Engineer: The target is a Pseudovibrio protein containing a GCN5-related N-acetyltransferase domain: MPVLQISPYTAEEHNELAALYADVASRTFAYDHTRFIHADQFQSLIEDEDVWVLRCEGEIVGFIGYYTPEHFLHSLYIRYTHHKRGFGRQALQFLLEHYGCAHELKVDRINQSALKFYEAMGYADVTAEADAHQTWLRLRSPAKIALKAAAAIAVGD

The starting design is a 76-residue minibinder: SSGLAPGETEAEREAWQARKRDFYRKLIEEIDDPEVRAELERLYDEAVALLRQPGRDDEAQEVFFEMYDLAEEHMP

The predicted pose of the binder on its target:
């Protein structure tokens, strides 16, 4: 399984990440014809968040936008050419390890691919009953998506 | 730890395990390639065996992660 490299965002990466956002988000949210997706939105999308750049073998493959005051995972985008390589799980493991606490996020109910992914990662539906009619679910991470260091290395490689 | 999480009942743990078994069984059914399905079945049996042993839920979860990674590579 290829290893994801994760580093803090810098302004030098802005144009590439803005283009990546527009490409990935437009495919991800194609079901929503009312949603406006454009590279110009990237700057405001990441405002006041911790932003992490995801790389594989030197190539930018995605990014994370994380809102620290609420521990809310606002953005996790990975290039479609790099889906299905375990990068989503590696990104989530990094966040739990780096911030040291559970986080929450929202996923549209129609986005079955994302819902399946987060269920596999151990996320729980914490959508309030008052929001049962909403188009989204609110999910909470486990406290860890950690390998037992010694046992997992001995067993799971 | 090896047992129930703080505040978790035995019934809650059993429900969690049942959801894991159901989710991953369905995941296998989505895979057409017989060689990939065979490997997923082997991993599934390993993960379920670990769930039956006290204190090995984290090890079982790592095997389920391996299953998910493999299945994701071969889904349409």
């Amino acid at each position: 399984m290829p290893v994801l490299q994760i580093s803090p965002y810098t302004a030098e990466e802005h144009n590439e990440l803005a283009a990546l956002y527009a490409d990935v988000a437009s495919r991800t949210f194609a079901y929503d014809h009312t949603r406006f997706i454009h590279a110009d939105q990237f700057q405001s999308l990441i405002e006041d968040e911790d932003v992490w750049v995801l790389r594989c073998e030197g190539e930018i493959v995605g990014f994370i936008g994380y809102y620290t005051p609420e521990h809310f995972l606002h953005s996790l985008y990975i290039r479609y050419t790099h889906h299905k390589r375990g990068f989503g799980r590696q990104a989530l493991q990094f966040l739990l390890e780096h911030y040291g606490c559970a986080h929450e996020l929202k996923v549209d109910r129609i986005n079955q691919s994302a819902l399946k992914f987060y269920e596999a990662m151990g996320y729980a539906d914490v959508t309030a009953e008052a929001d049962a009619h909403q188009t989204w679910l609110r999910l909470r991470s486990p406290a860890k998506i950690a390998l037992k260091a010694a046992a997992a290395i001995a067993v799971g490689d | 730890s090896s047992g129930l999480a703080p505040g978790e009942t035995e019934a809650e743990r059993e429900a969690w395990q049942a959801r894991k078994r159901d989710f991953y069984r369905k995941l296998i059914e989505e895979i057409d390639d017989p060689e990939v399905r065979a490997e997923l079945e082997r991993l599934y049996d390993e993960a379920v065996a670990l769930l039956r042993q006290p204190g090995r839920d984290d090890e079982a979860q790592e095997v389920f992660f391996e299953m998910y990674d493999l299945a994701e590579e071969h889904m349409p």

Where do they meet?

Analyst: Binder helices 1 and 3 lie against a helical patch of the target, where nonpolar F117, A120 and M121 sit among charged R89, K116 and E119. Target loops add K84, I145 and L147. All structures and binding outcomes here are predictions rather than measurements.

Engineer: True or false: the substitution F23D boosts the binder's affinity.

Analyst: False; predicted affinity goes down. F23, in binder helix 1, rests against target K116, E119 and A120, and with aspartate no reliable pose emerges. Replacing a broad ring with a short acid probably costs nonpolar contact and brings like charges together at E119.

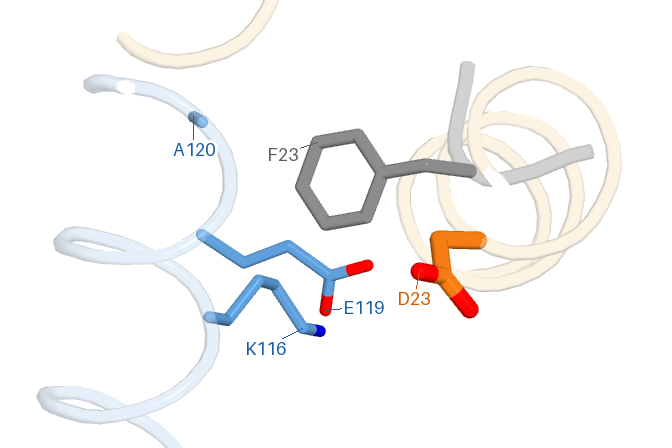
F23D overlaid on the earlier pose, with the old side chain gray, the new one orange, and target K116, E119 and A120 blue. Only one of the repeated predictions is pictured each time, with dashes for its possible hydrogen bonds; the description keeps to bonds found in a majority of the models.

Engineer: Would E73I tighten or loosen the grip on the target?

Analyst: Likely neither, by the prediction. Glutamate and isoleucine both just graze target K84 from helix 3, so there seems little to gain or lose. E73 stays.

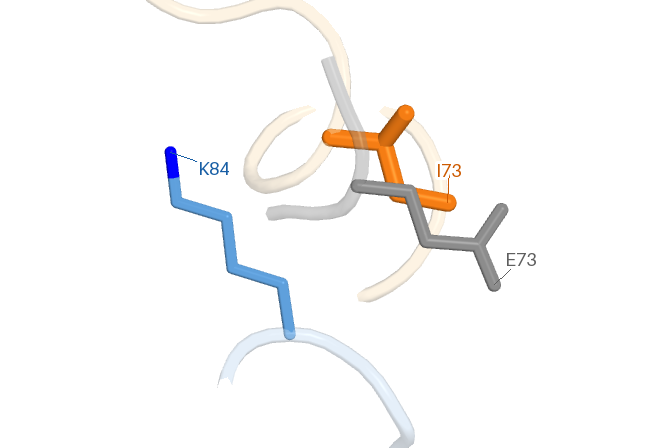
E73I beside target K84.

Engineer: Is it correct that D69R outperforms the starting design?

Analyst: Incorrect; it is predicted to underperform. D69, in helix 3, forms a salt bridge with target R89, whereas the variant cannot be placed with confidence. Reversing the charge presumably turns attraction into repulsion.

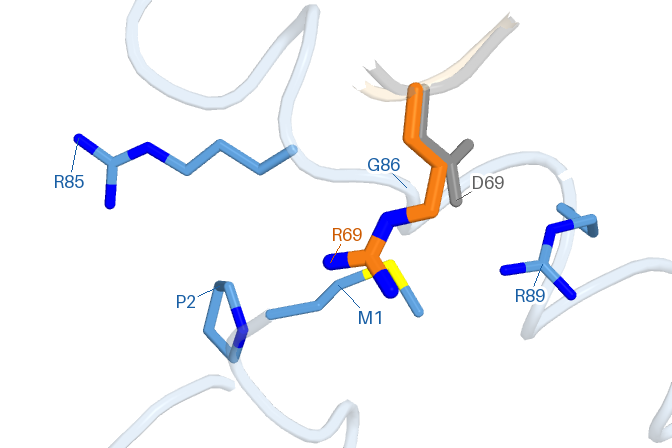
D69R overlaid on the earlier pose, with target M1, P2, R85, G86 and R89.

Engineer: With Y24I, does the binder become less sticky?

Analyst: Yes, less sticky in the model. Y24, in helix 1, only brushes target A120, yet isoleucine leaves the binding arrangement uncertain. That faint contact doesn't explain the loss. The starting design remains the current lead.

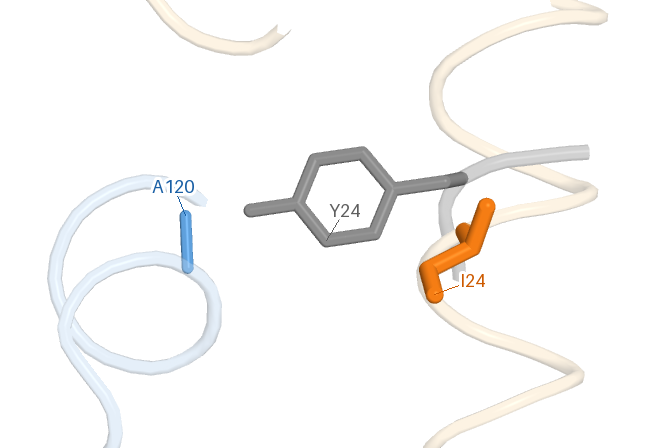
Y24I overlaid on the earlier pose, with target A120.

Engineer: True or false: G3D raises affinity.

Analyst: True, predicted affinity rises sharply, and this becomes the current lead. Neither glycine nor aspartate at this loop position holds a steady contact with the target. Elsewhere, binder E8 now meets target A143, and binder R19 reaches target G122 and A124, while binder Y68 loses target F117. Aspartate may restrict the flexible loop and favor a different seating, but that is an inference.

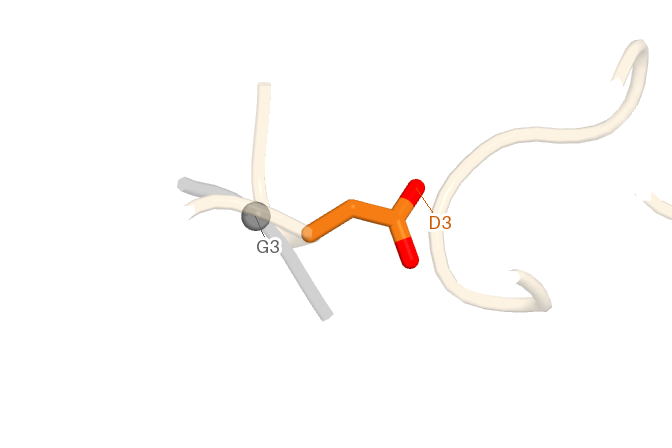
G3D with the old binder overlaid on the new pose and no target residue near enough to draw.

Engineer: Does the next step, R19G, tighten or loosen the grip?

Analyst: It loosens the predicted grip greatly. From helix 1, R19 hydrogen-bonds to the backbone of target G122 and leans on A124. With glycine there is no dependable pose. It has no side chain to make those contacts and may also weaken the helix.

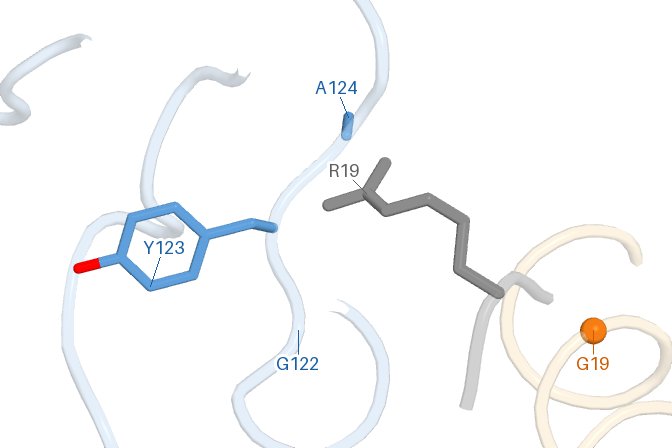
R19G with target G122, Y123 and A124.

Engineer: Is it correct to say Y68E binds better than the current lead?

Analyst: Incorrect; it is expected to bind far worse. Y68, in helix 3, lies against target A120, and the glutamate variant finds no clear placement. Alanine's methyl group likely suits an aromatic neighbor much better than a charge that needs water.

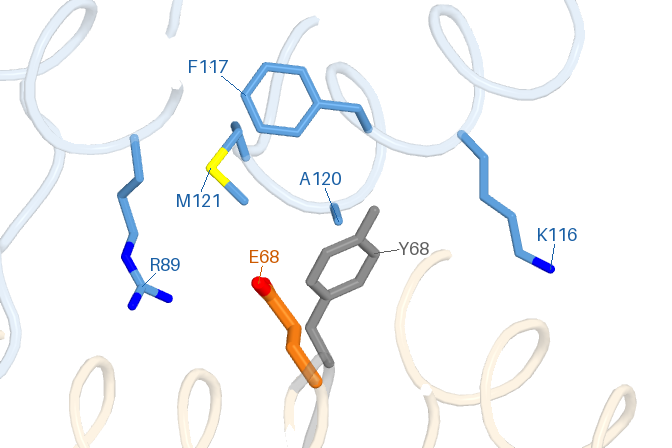
Y68E overlaid on the earlier pose, with target R89, K116, F117, A120 and M121.

Engineer: Does K20R make the binder less sticky?

Analyst: Yes, it is predicted to be less sticky. Both residues hydrogen-bond from helix 1 to the backbone of target A120. But although binder Y68 regains target F117, binder E8 and R19 lose the contacts that arrived with G3D. Arginine's bulkier tip may shift the seating despite keeping the charge.

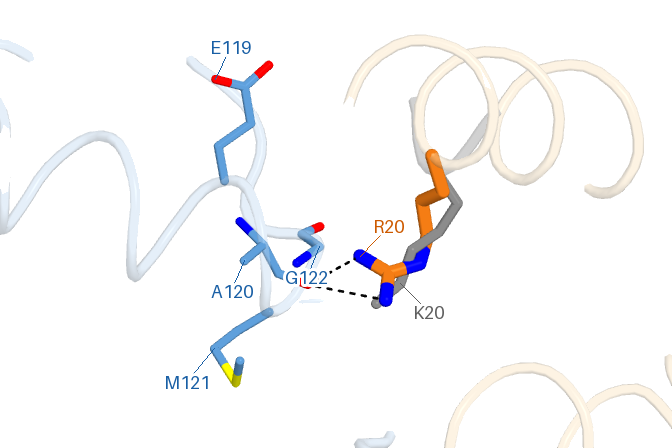
K20R with target E119, A120, M121 and G122.

Engineer: True or false: K26R improves affinity.

Analyst: True, computed affinity goes up. K26, in helix 1, has no lasting target contact, while arginine forms a salt bridge with target E119, plausibly through its longer reach and forked tip. Binder Q61 loses a hydrogen bond to the backbone of target A146, but K26R joins G3D in the current lead.

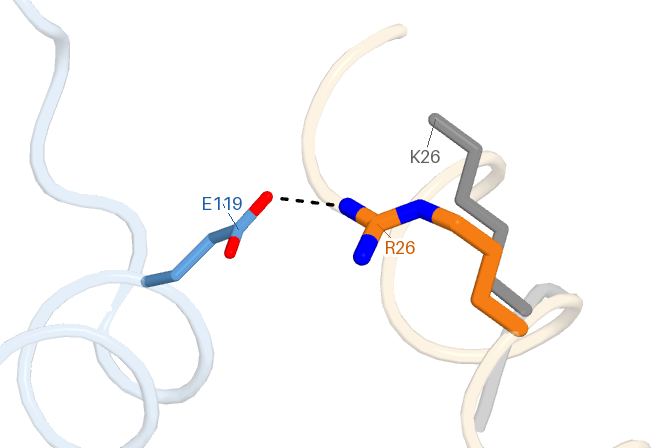
K26R beside target E119.

Engineer: Would L27Q tighten the hold or loosen it?

Analyst: Loosen it considerably, the model says. L27, in helix 1, only skims target K116, yet glutamine leaves no trustworthy pose. The contacts don't account for this; perhaps leucine helps hold the binder's own helices together.

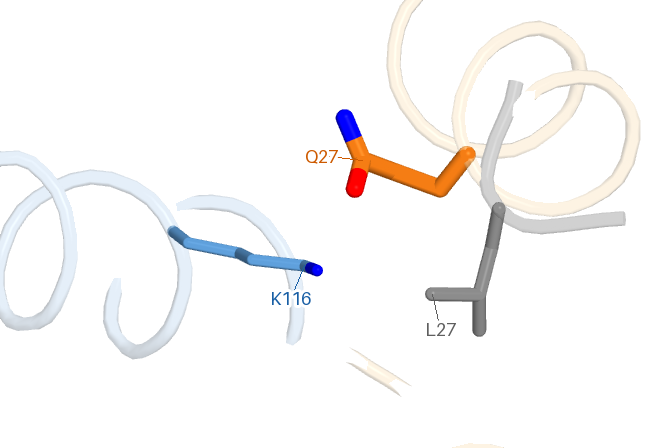
L27Q overlaid on the earlier pose, with target K116.

Engineer: Is it correct that F65Q outperforms the current lead?

Analyst: Incorrect; its predicted binding falls far short. F65, in helix 3, nestles among target R89, M121, I145 and L147, and with glutamine the complex becomes uncertain. A polar amide is probably a poor replacement for a ring on this largely greasy surface.

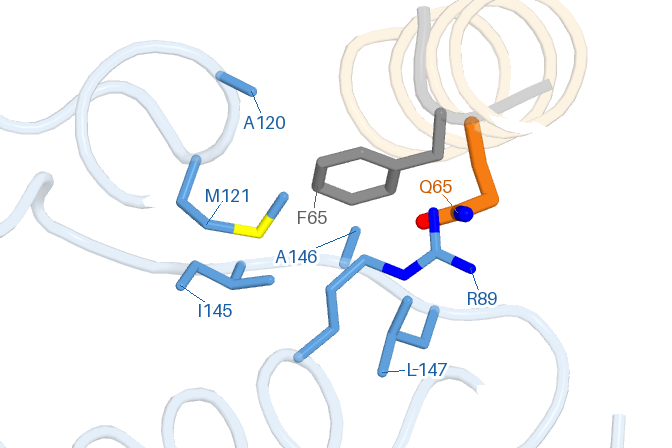
F65Q overlaid on the earlier pose, with target R89, A120, M121, I145, A146 and L147.

Engineer: With Y24Q, is the binder less sticky?

Analyst: Yes, far less sticky by prediction. In the current lead, Y24 both presses on target A120 and hydrogen-bonds to its backbone. Glutamine gives no convincing pose. Since nonpolar isoleucine also loses, the position may need tyrosine's combination of ring, reach and hydroxyl.

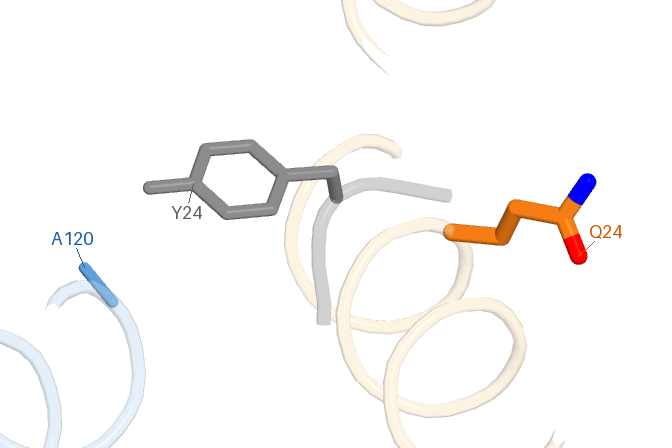
Y24Q overlaid on the earlier pose, with target A120.

Engineer: True or false: Q61D boosts affinity.

Analyst: True, modelled affinity increases. Q61, in helix 3, rests on target I145; aspartate instead sits against A146 and hydrogen-bonds to its backbone. A short carboxylate is a good acceptor for a backbone NH, which may suit this loop. Binder D3 also gains a backbone hydrogen bond with target K144, and binder F65 trades target L147 for A146. Q61D is carried forward.

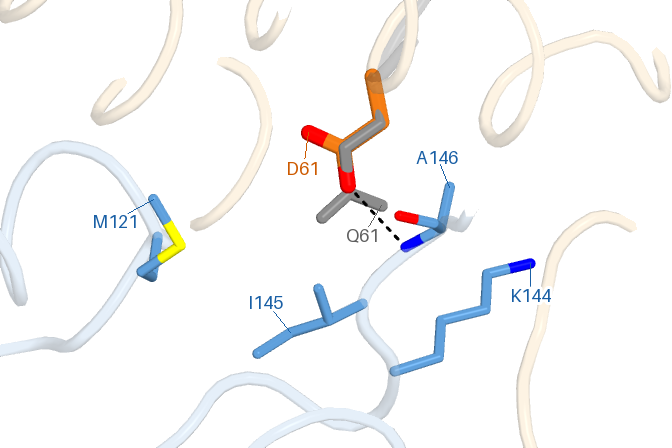
Q61D with target M121, K144, I145 and A146.

Engineer: On this lead, would F23D tighten or loosen the grip?

Analyst: Loosen it severely, according to the prediction. F23 still covers target K116, E119 and A120, and aspartate again leaves the pose unresolved. The gains elsewhere apparently cannot make up for that ring.

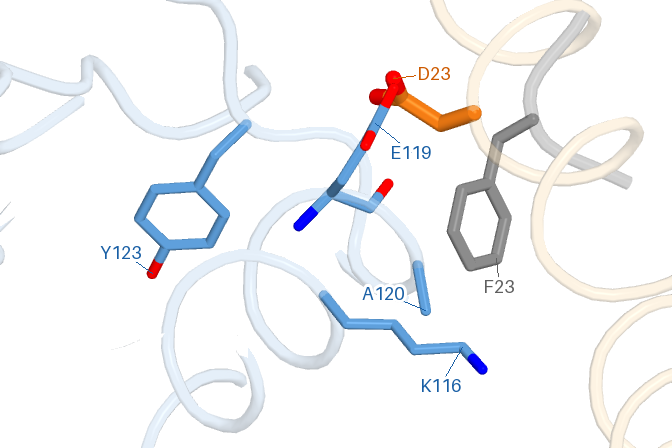
F23D overlaid on the earlier pose, with target K116, E119, A120 and Y123.

Engineer: Is it correct to say D58W beats the current lead?

Analyst: Incorrect; predicted binding is on par. D58, in helix 3, touches target K144 and A146, with a salt bridge to K144. Tryptophan gives up the bridge but adds contact with I145. Binder E8 now pairs with target K144, and binder W16 and D57 touch it too, while binder D3 loses its bond there and binder E62 leaves target L147. The changes seem to cancel, so D58 stays.

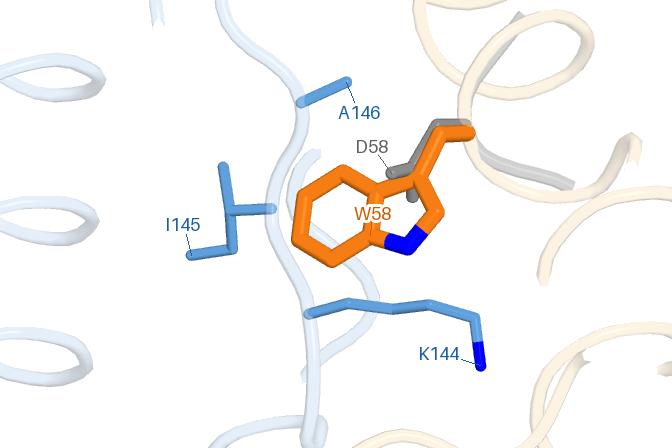
D58W with target K144, I145 and A146.

Engineer: Does the binder become less sticky with K20M?

Analyst: No, it is predicted to become stickier, and the substitution is kept. Lysine's hydrogen bond to the backbone of target A120 disappears, and methionine only brushes E119, A120 and G122. Binder D61 gains a salt bridge with target R89, although binder R13 approaches the like-charged target K144. Binder E62 loses target L147, and binder F65 loses target I145 and A146.

These mixed changes don't settle the cause. Given arginine's loss here, a slim, uncharged side chain may simply let the helices seat better.

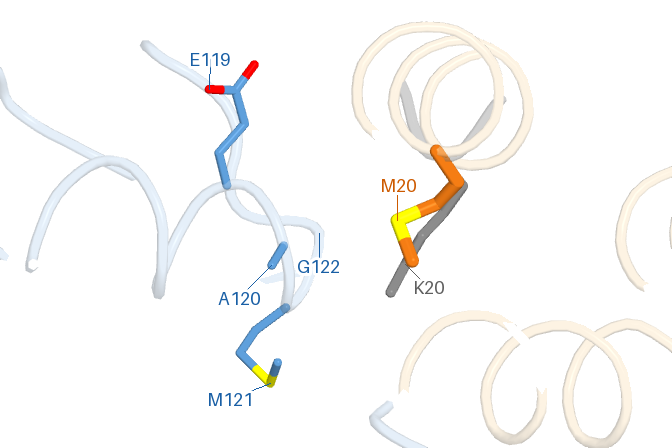
K20M with target E119, A120, M121 and G122.

Engineer: Which design comes out best overall?

Analyst: The one carrying G3D, K20M, K26R and Q61D, which has a confidently modelled interface and far better predicted binding than the start: SSDLAPGETEAEREAWQARMRDFYRRLIEEIDDPEVRAELERLYDEAVALLRQPGRDDEADEVFFEMYDLAEEHMP

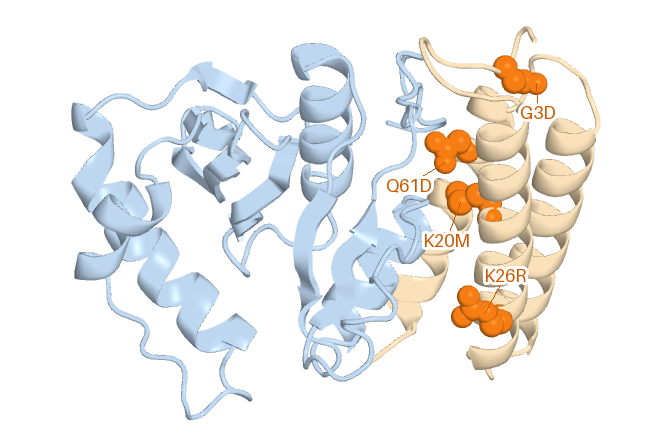
The final complex, with the target pale blue, the binder pale orange, and side chains that differ from the start as orange spheres.

Engineer: So what does this target want from a binder?

Analyst: The predictions favor aromatic side chains at binder positions 23, 24, 65 and 68, covering the target surface around A120 and M121. Around them, they favor matched polar partners: binder R26 for target E119, binder R19 for the backbone of target G122, and binder D61 for target R89 and the A146 backbone. Binder E30 also pairs with target K116, though no step tests it.

Within the binder, they prefer aspartate at 3, methionine at 20 and leucine at 27, for reasons that direct contacts leave unclear. Positions 58 and 73 each tolerate the one substitution tried. The predictions argue against swapping the aromatics for smaller or polar residues, putting glutamine at 27, removing the R19 side chain, or placing arginine at 20 or 69.